User: Which surface does this nanobody cover on its target, a transcriptional regulator from Demequina lutea?
Target sequence: MGILTVTHQARRADFTYLRDALGLTAGNLSQHLTVLEDAGLITVEKGYEGKRARTWVQLTRDGKQALRDEIATLKSLIGTIDGA
Starting nanobody: EVQLVESGGGLVQPGGSLRLSCAASGVTSSIDIMGWFRQAPGKGREFVATHARFRSGSRTNYADSVKGRFTISRDNAGNSVYLQMNSLRAEDTAVYYCLFYDLSLISADDPSLYWGQGTQVTVSS

Predicted complex (target, then binder):
């Protein structure tokens, strides 16, 4: 879920930015992105900035919905902890 | 910690059918993805099908190569996923892996992505 949050805040996140922000290995992050893309929660666009390969990640409508659902879950959980 | 147990693989003739099952234990999320990837000899893992569940609904996705032949489904508890494979072809021969991806922001354990051990599907006359 950290991937969806960081990507949403950046509107469009670079692979290296995600890797560093989340503390993941490149291989680990790549596996996460593949699953998320195949589930329809993100789009992954590959290209170049000069000669340097760049990978860009954005949330789909379904990805934004998944993030909203999780935020609602966290708000409910926080309310429970505060009420205890 | 999530554990995945796959079953249902085997040897089948072209045009035949198989039903794969994957049972997840240790699931505490209600927002997640379950699904299937496959790996043929000498190839990388290939997407087959996913079932993503949210509070507001669910979404299934399929690889183009399996659309209309394979159907992913999930039991009401959400802890088992199934892949009904019809009209099987030789190119469907692969090890099929179940996956579980926790979409919750609160996770007691890392990683959020789990794989099963794989089940062999062989389509041969």
């Amino acid at each position: 879920m950290g991937i969806l949050t960081v990507t949403h805040q950046a509107r469009r996140a670079d692979f290296t930015y995600l890797r560093d922000a989340l503390g993941l290995t490149a291989g680990n992050l790549s596996q996460h992105l593949t699953v998320l893309e195949d589930a329809g929660l993100i789009t992954v666009e590959k290209g170049y900035e000069g000669k340097r390969a760049r990978t860009w990640v954005q949330l789909t409508r379904d990805g934004k919905q998944a993030l909203r659902d999780e935020i609602a879950t966290l708000k409910s959980l926080i309310g429970t902890i505060d009420g205890a | 910690e999530v554990q995945l147990v796959e079953s249902g693989g085997g040897l089948v003739q072209p045009g035949g059918s198989l039903r794969l099952s994957c049972a997840a234990s240790g699931v505490t999320s209600s927002i997640d993805i379950m699904g299937w990837f496959r790996q043929a000899p000498g190839k990388g893992r290939e997407f087959v099908a996913t079932h993503a569940r949210f509070r507001s609904g669910s979404r299934t996705n399929y690889a183009d190569s399996v659309k209309g032949r394979f159907t992913i489904s999930r039991d009401n508890a959400g802890n088992s996923v199934y892949l009904q494979m019809n009209s099987l072809r030789a190119e469907d021969t692969a090890v099929y892996y179940c996956l579980f991806y926790d979409l919750s922001l609160i996770s007691a354990d890392d990683p959020s992505l789990y794989w099963g051990q794989g089940t062999q599907v062989t389509v041969s006359s």

Advisor: It covers a mostly helical face, including target residues Gln31 to Leu41, Asp62 to Leu74, and Met1. Both chains are numbered sequentially, without an antibody numbering scheme. All structures and binding effects here are computed and untested by experiment.

User: The parent sequence is the best design so far. Its CDR3 Leu105 contacts target Met1, Glu70 and Leu74, with a backbone hydrogen bond to Glu70. Judge Leu105Ala: does binding drop?

Advisor: No, predicted binding holds steady. Alanine only grazes Glu70, and binder Ser56 loses a hydrogen bond to target Asp69, so these contacts seem dispensable. Leucine stays.

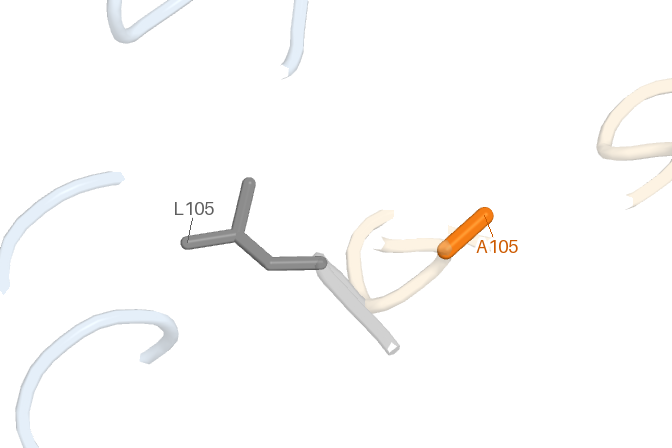
Leu105Ala, with the old binder overlaid on the new pose, shows the old side chain in gray and the new in orange; target residues, blue in close-ups, are too distant to draw. Each close-up shows one of several predicted models, with close polar atoms joined by dashes; the text follows the consensus of the predictions, so the two can differ.

User: CDR2 Phe54 touches target Leu41 and Ala66. CDR3 Tyr101 lies against target His32, Val35 and Leu36, hydrogen-bonding to His32. Would Phe54Tyr with Tyr101Phe bind better or worse?

Advisor: Neither; the prediction is about the same. Tyr54 meets target Gln65 and Ala66, and binder Leu103 leaves target Leu41. Phe101 loses the hydrogen bond but keeps the packing, suggesting the ring matters more than the hydroxyl. Neither mutation is kept.

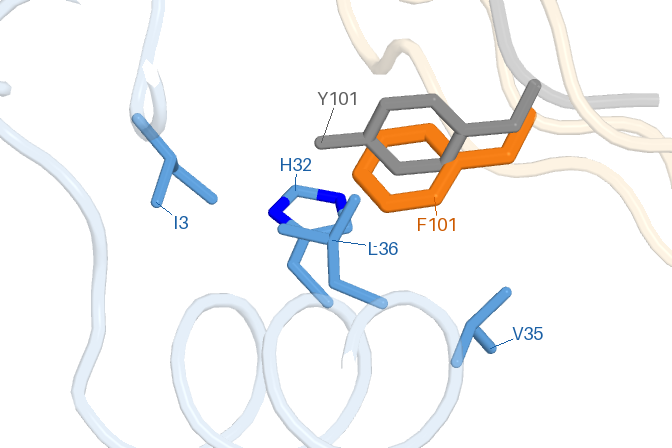
Tyr101Phe is shown with target Ile3, His32, Val35 and Leu36.

User: CDR2 Ser56 hydrogen-bonds to target Gln65 and Asp69. Can I order Ser56Ala without losing binding?

Advisor: Yes, binding is expected to hold. Alanine merely brushes Asp69; perhaps water replaces the lost bonds at little cost. The parent sequence keeps serine.

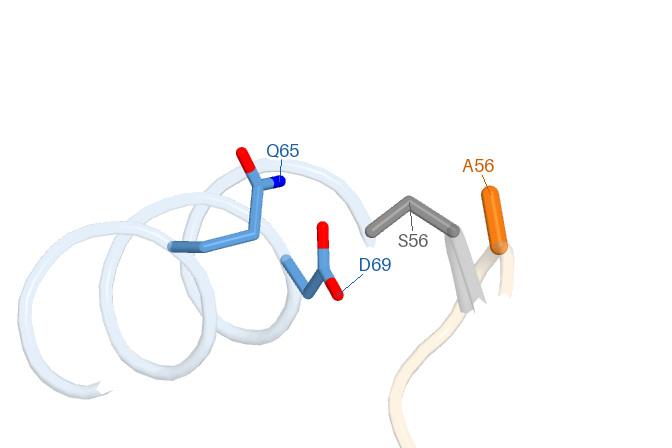
Ser56Ala is shown with target Gln65 and Asp69.

User: In CDR3, Leu103 contacts target Leu41, and Leu113 contacts target Gln31 and Val35. Would swapping in Leu103Glu and Leu113Tyr be an upgrade?

Advisor: No, a predicted downgrade, so both leucines stay. The variant has no reliable placement on the target. A charge beside nonpolar Leu41 or a bulky ring near Val35 could be responsible; the pair cannot be separated.

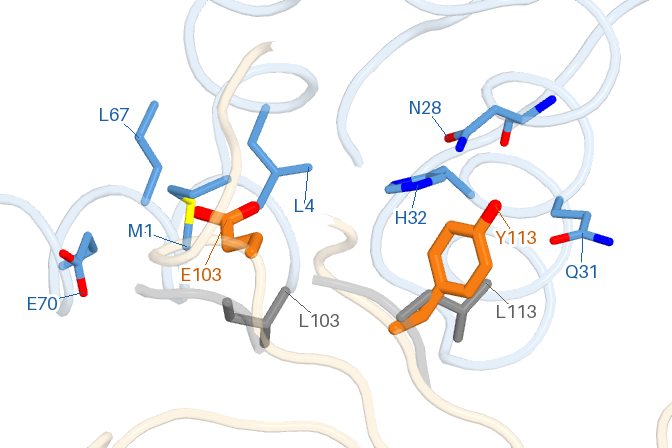
Leu103Glu and Leu113Tyr are overlaid on the earlier pose, with target residues including Gln31, His32, Leu67 and Glu70.

User: Leu99, at the base of CDR3, just reaches target Val35. True or false: Leu99Ile would favor binding.

Advisor: False; modeled binding is essentially unaffected. Isoleucine sits more fully against Val35, apparently too small a gain to matter, and is not adopted.

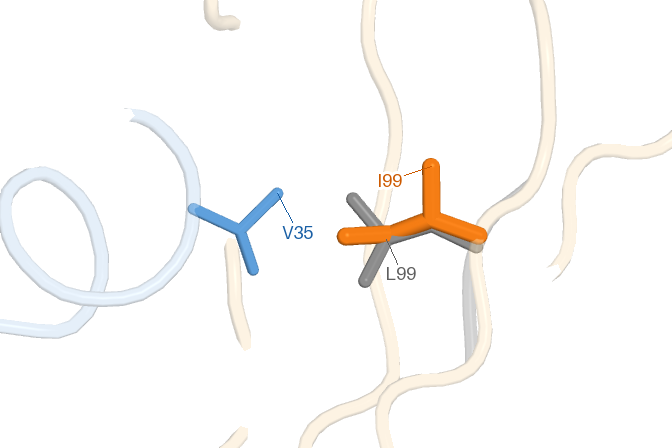
Leu99Ile is shown with target Val35.

User: CDR2 Arg59 rests against target Asp62 and forms a salt bridge with it. Judge Arg59Leu: does binding drop?

Advisor: No, predicted binding climbs, and Leu59 joins the parent sequence. It gives up the salt bridge but touches target Gly40 as well as Asp62. A compact nonpolar side chain may cover this spot more cheaply than a flexible arginine that must shed water.

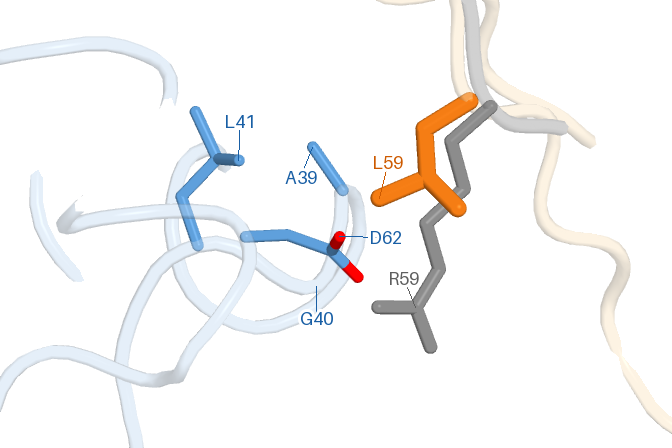
Arg59Leu is shown with target Ala39, Gly40, Leu41 and Asp62.

User: CDR1 Ile31 contacts target Asp69 and Glu70, and CDR2 Thr50 contacts target Ala39. Would Ile31Arg with Thr50Arg bind better or worse?

Advisor: Far worse in the prediction, and both are discarded. No dependable binding arrangement emerges. Despite nearby target acids, there may be too little room for one or both arginines.

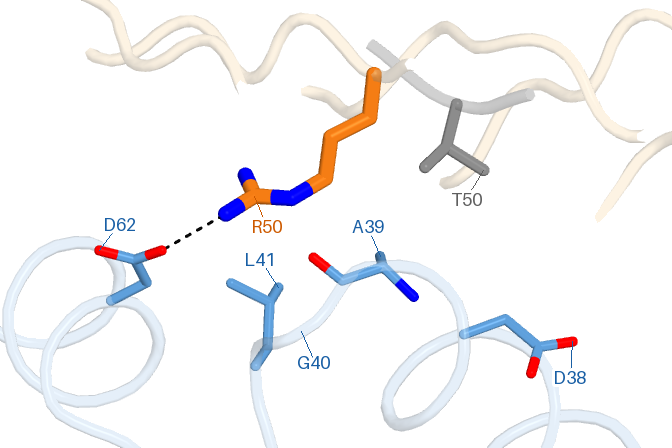
Thr50Arg is shown with target Asp38, Ala39, Gly40, Leu41 and Asp62.

User: Binder Leu59 touches target Gly40 and Asp62. Can I order Leu59Ile without losing binding?

Advisor: Yes, computed binding holds steady, though leucine stays. Isoleucine retains only Asp62, while binder Phe54 gains target Asp69. This suggests that aliphatic character matters more here than touching Gly40.

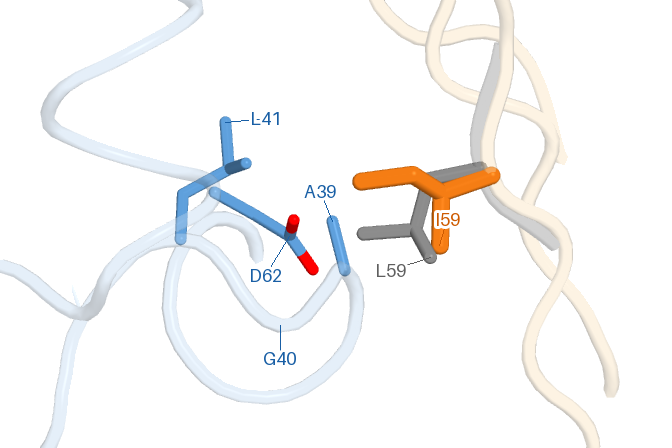
Leu59Ile is shown with target Ala39, Gly40, Leu41 and Asp62.

User: CDR2 Arg55 lies along target Asp69, hydrogen-bonding to it through the backbone, and also bonds to target Thr73. Suppose someone swapped in Arg55Tyr. Is that an upgrade?

Advisor: No, a modeled downgrade, so arginine remains. The binder shifts, and Tyr55 makes its contact and backbone bond with target Glu70 instead. Binder Ile31 loses target Asp69 and Glu70, and binder Phe37 loses target Thr34, though other contacts form. Arginine's reach and charge probably help position the loop on this acidic helix.

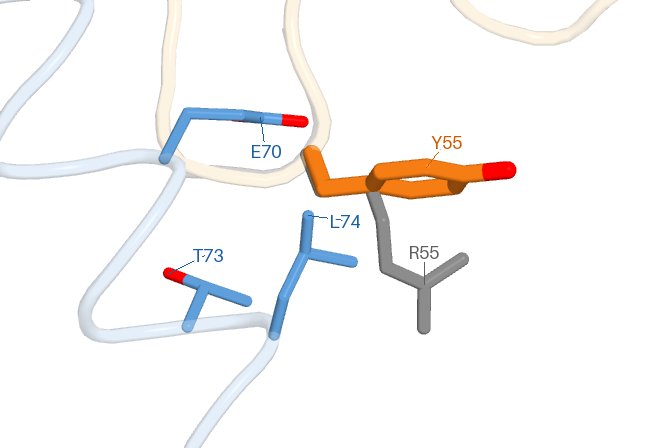
Arg55Tyr is shown with the old binder overlaid on the new pose, beside target Glu70, Thr73 and Leu74.

User: Binder Phe54 contacts target Leu41 and Ala66, and binder Ser56 hydrogen-bonds to target Asp69. True or false: Phe54Leu with Ser56Pro would favor binding.

Advisor: False; predicted binding hardly moves, and neither is kept. Leu54 skims target Ala66, Pro56 skims target Gln65 and Asp69, and binder Arg55 loses its backbone bond to Asp69. This part of CDR2 appears forgiving.

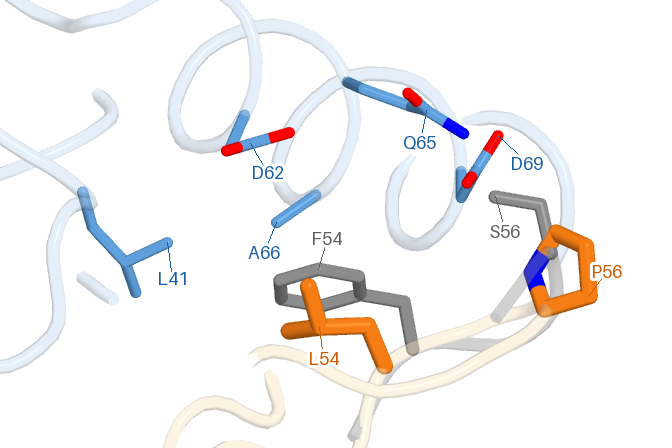
Phe54Leu and Ser56Pro are shown with target Leu41, Asp62, Gln65, Ala66 and Asp69.

User: Binder Ile31 sits against target Asp69 and Glu70. Judge Ile31Lys on its own: does binding drop?

Advisor: Yes, predicted binding drops, so lysine is rejected. Yet it forms a salt bridge with Glu70 and a hydrogen bond to target Thr73. Those contacts don't explain the loss; confining a long, charged side chain may cost more than they repay.

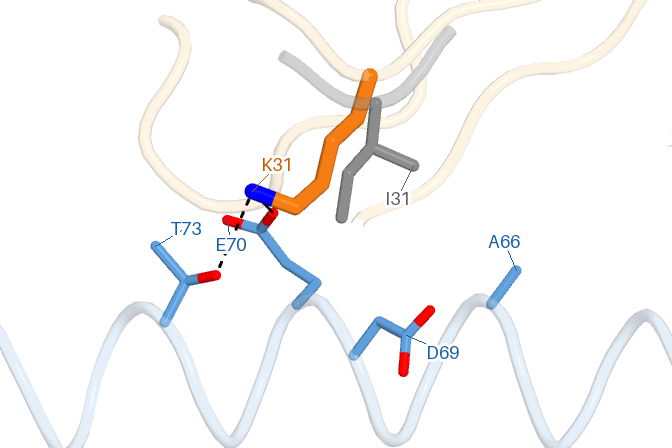
Ile31Lys is shown with target Ala66, Asp69, Glu70 and Thr73.

User: CDR1 Ile33 touches target Ala39, while binder Tyr101 covers target His32, Val35 and Leu36. Would Ile33Lys with Tyr101Trp bind better or worse?

Advisor: Far worse, as modeled, and the parent sequence stands. The binder's position becomes uncertain. Lysine may bury a charge, tryptophan may overfill the site, or both.

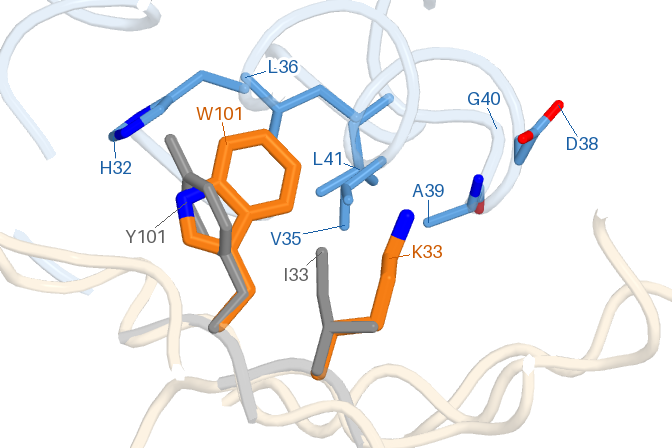
Ile33Lys and Tyr101Trp are overlaid on the earlier pose, with target residues including His32, Val35, Leu36 and Ala39.

User: Binder Phe54 contacts target Leu41 and Ala66, and CDR3 Pro111 has no consistent target contact. Can I order Phe54Met with Pro111Arg without losing binding?

Advisor: Yes, binding is predicted to improve, and both enter the parent sequence. Met54 retains Ala66, while Arg111 still lacks a lasting contact. Binder Arg55 gains target Ala72, and binder Asn61 and Asp109 bond to the backbones of target Ala39 and Met1, respectively. The loops may settle better, but neither mutation can be credited alone.

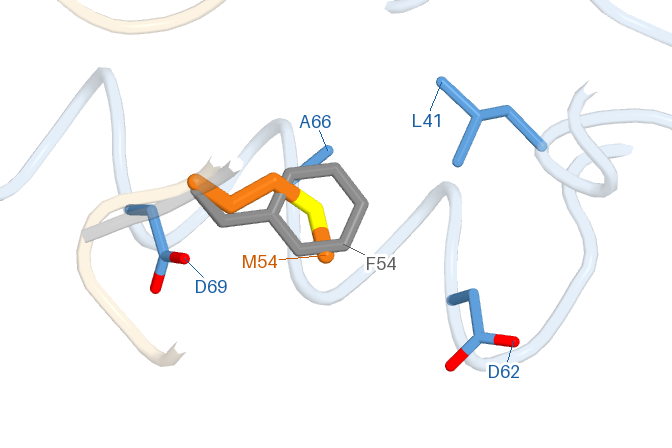
Phe54Met is shown with target Leu41, Asp62, Ala66 and Asp69.

User: Binder Ile31 still contacts target Asp69 and Glu70. Would swapping in Ile31Gly be an upgrade?

Advisor: Yes, a large predicted upgrade, and it is carried forward. Glycine's backbone hydrogen-bonds to Glu70. CDR3 adjusts too: Tyr101 reaches target Met1, Leu103 reaches Glu70, and Ser104 bonds backbone to backbone with Met1, while Leu105 and Asp109 lose their bonds to Glu70 and Met1, respectively. Removing the side chain probably lets the loops seat better, which also fits lysine's poor showing.

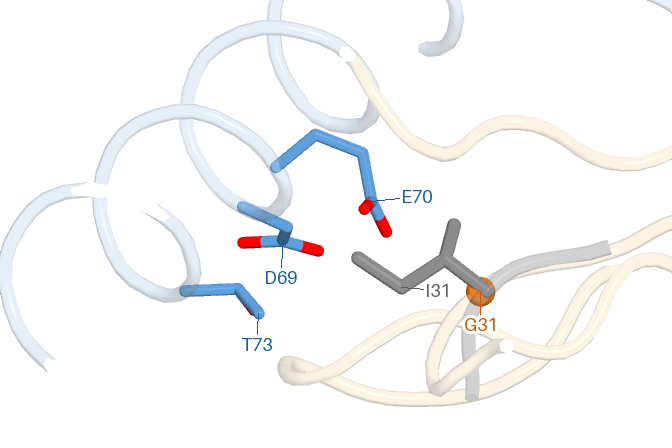
Ile31Gly is shown with target Asp69, Glu70 and Thr73.

User: CDR1 Ser30 lightly touches target Glu70 and Thr73. True or false: Ser30Asn would favor binding.

Advisor: False; expected binding is about unchanged, and serine stays. Asparagine finds no regular partner, and binder Phe37 leaves target Asp38. Binder Gly31 also loses its bond to Glu70, so that bond alone probably doesn't explain glycine's benefit.

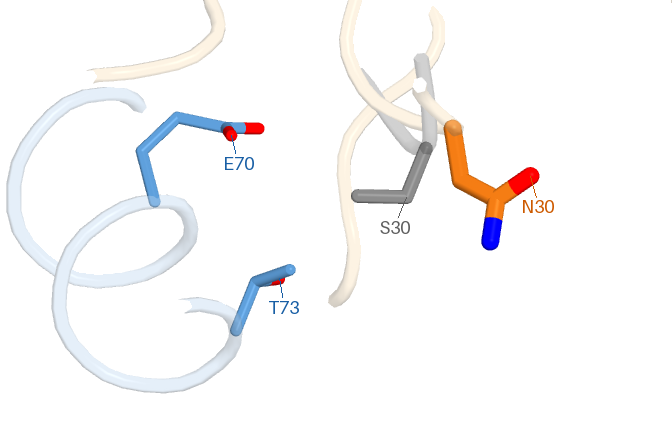
Ser30Asn is shown with target Glu70 and Thr73.

User: CDR3 Ile106 grazes target Met1 and Leu74. Judge Ile106Tyr: does binding drop?

Advisor: No, it holds steady in the prediction, and isoleucine remains. Tyrosine makes no persistent contact, suggesting a peripheral position. Binder Ser30 engages target Glu70 and Thr73, while binder Leu103 leaves Glu70.

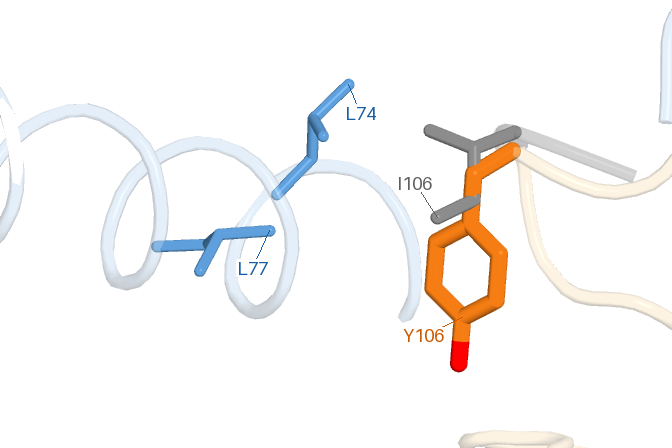
Ile106Tyr is shown with target Leu74 and Leu77.

User: Which design is best overall?

Advisor: The one carrying Ile31Gly, Phe54Met, Arg59Leu and Pro111Arg. It is predicted to bind far better than the start, with a confidently modeled interface.
Final nanobody: EVQLVESGGGLVQPGGSLRLSCAASGVTSSGDIMGWFRQAPGKGREFVATHARMRSGSLTNYADSVKGRFTISRDNAGNSVYLQMNSLRAEDTAVYYCLFYDLSLISADDRSLYWGQGTQVTVSS

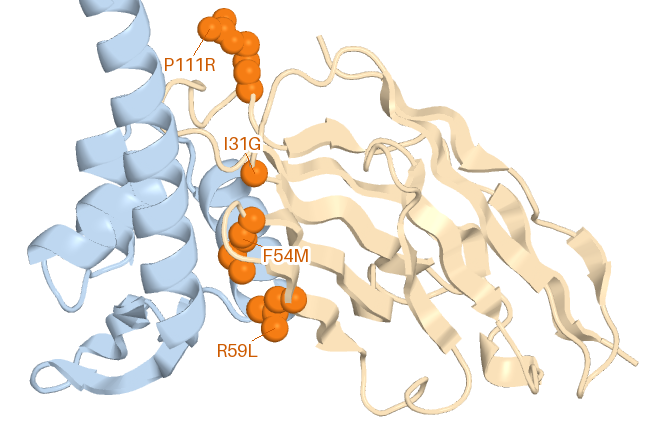
The final complex shows the target in pale blue, the binder in pale orange and side chains differing from the start as orange spheres.

User: What does this target want from a binder?

Advisor: The predictions favor nonpolar coverage of the target's His32 to Leu41 stretch, with tyrosine or phenylalanine at binder position 101 and aliphatic residues retained at 33, 103 and 113, though these were only changed in pairs. Framework Phe37 and Phe47, never varied, cover target Asp38, and the CDR3 backbone bonds to target Met1.

Along the target's acidic helix, they favor glycine at binder position 31, arginine at 55, and leucine or isoleucine at 59. Met54 and Arg111 are supported only together, while positions 30, 56, 99, 105 and 106 tolerate the substitutions tried.

They disfavor lysine at 31, tyrosine at 55, and the charged or bulky pairs tried at 31 and 50, 33 and 101, and 103 and 113. Avoid adding a positive charge merely because a target acid is nearby: at positions 31 and 59, modeled binding is better without the salt bridge.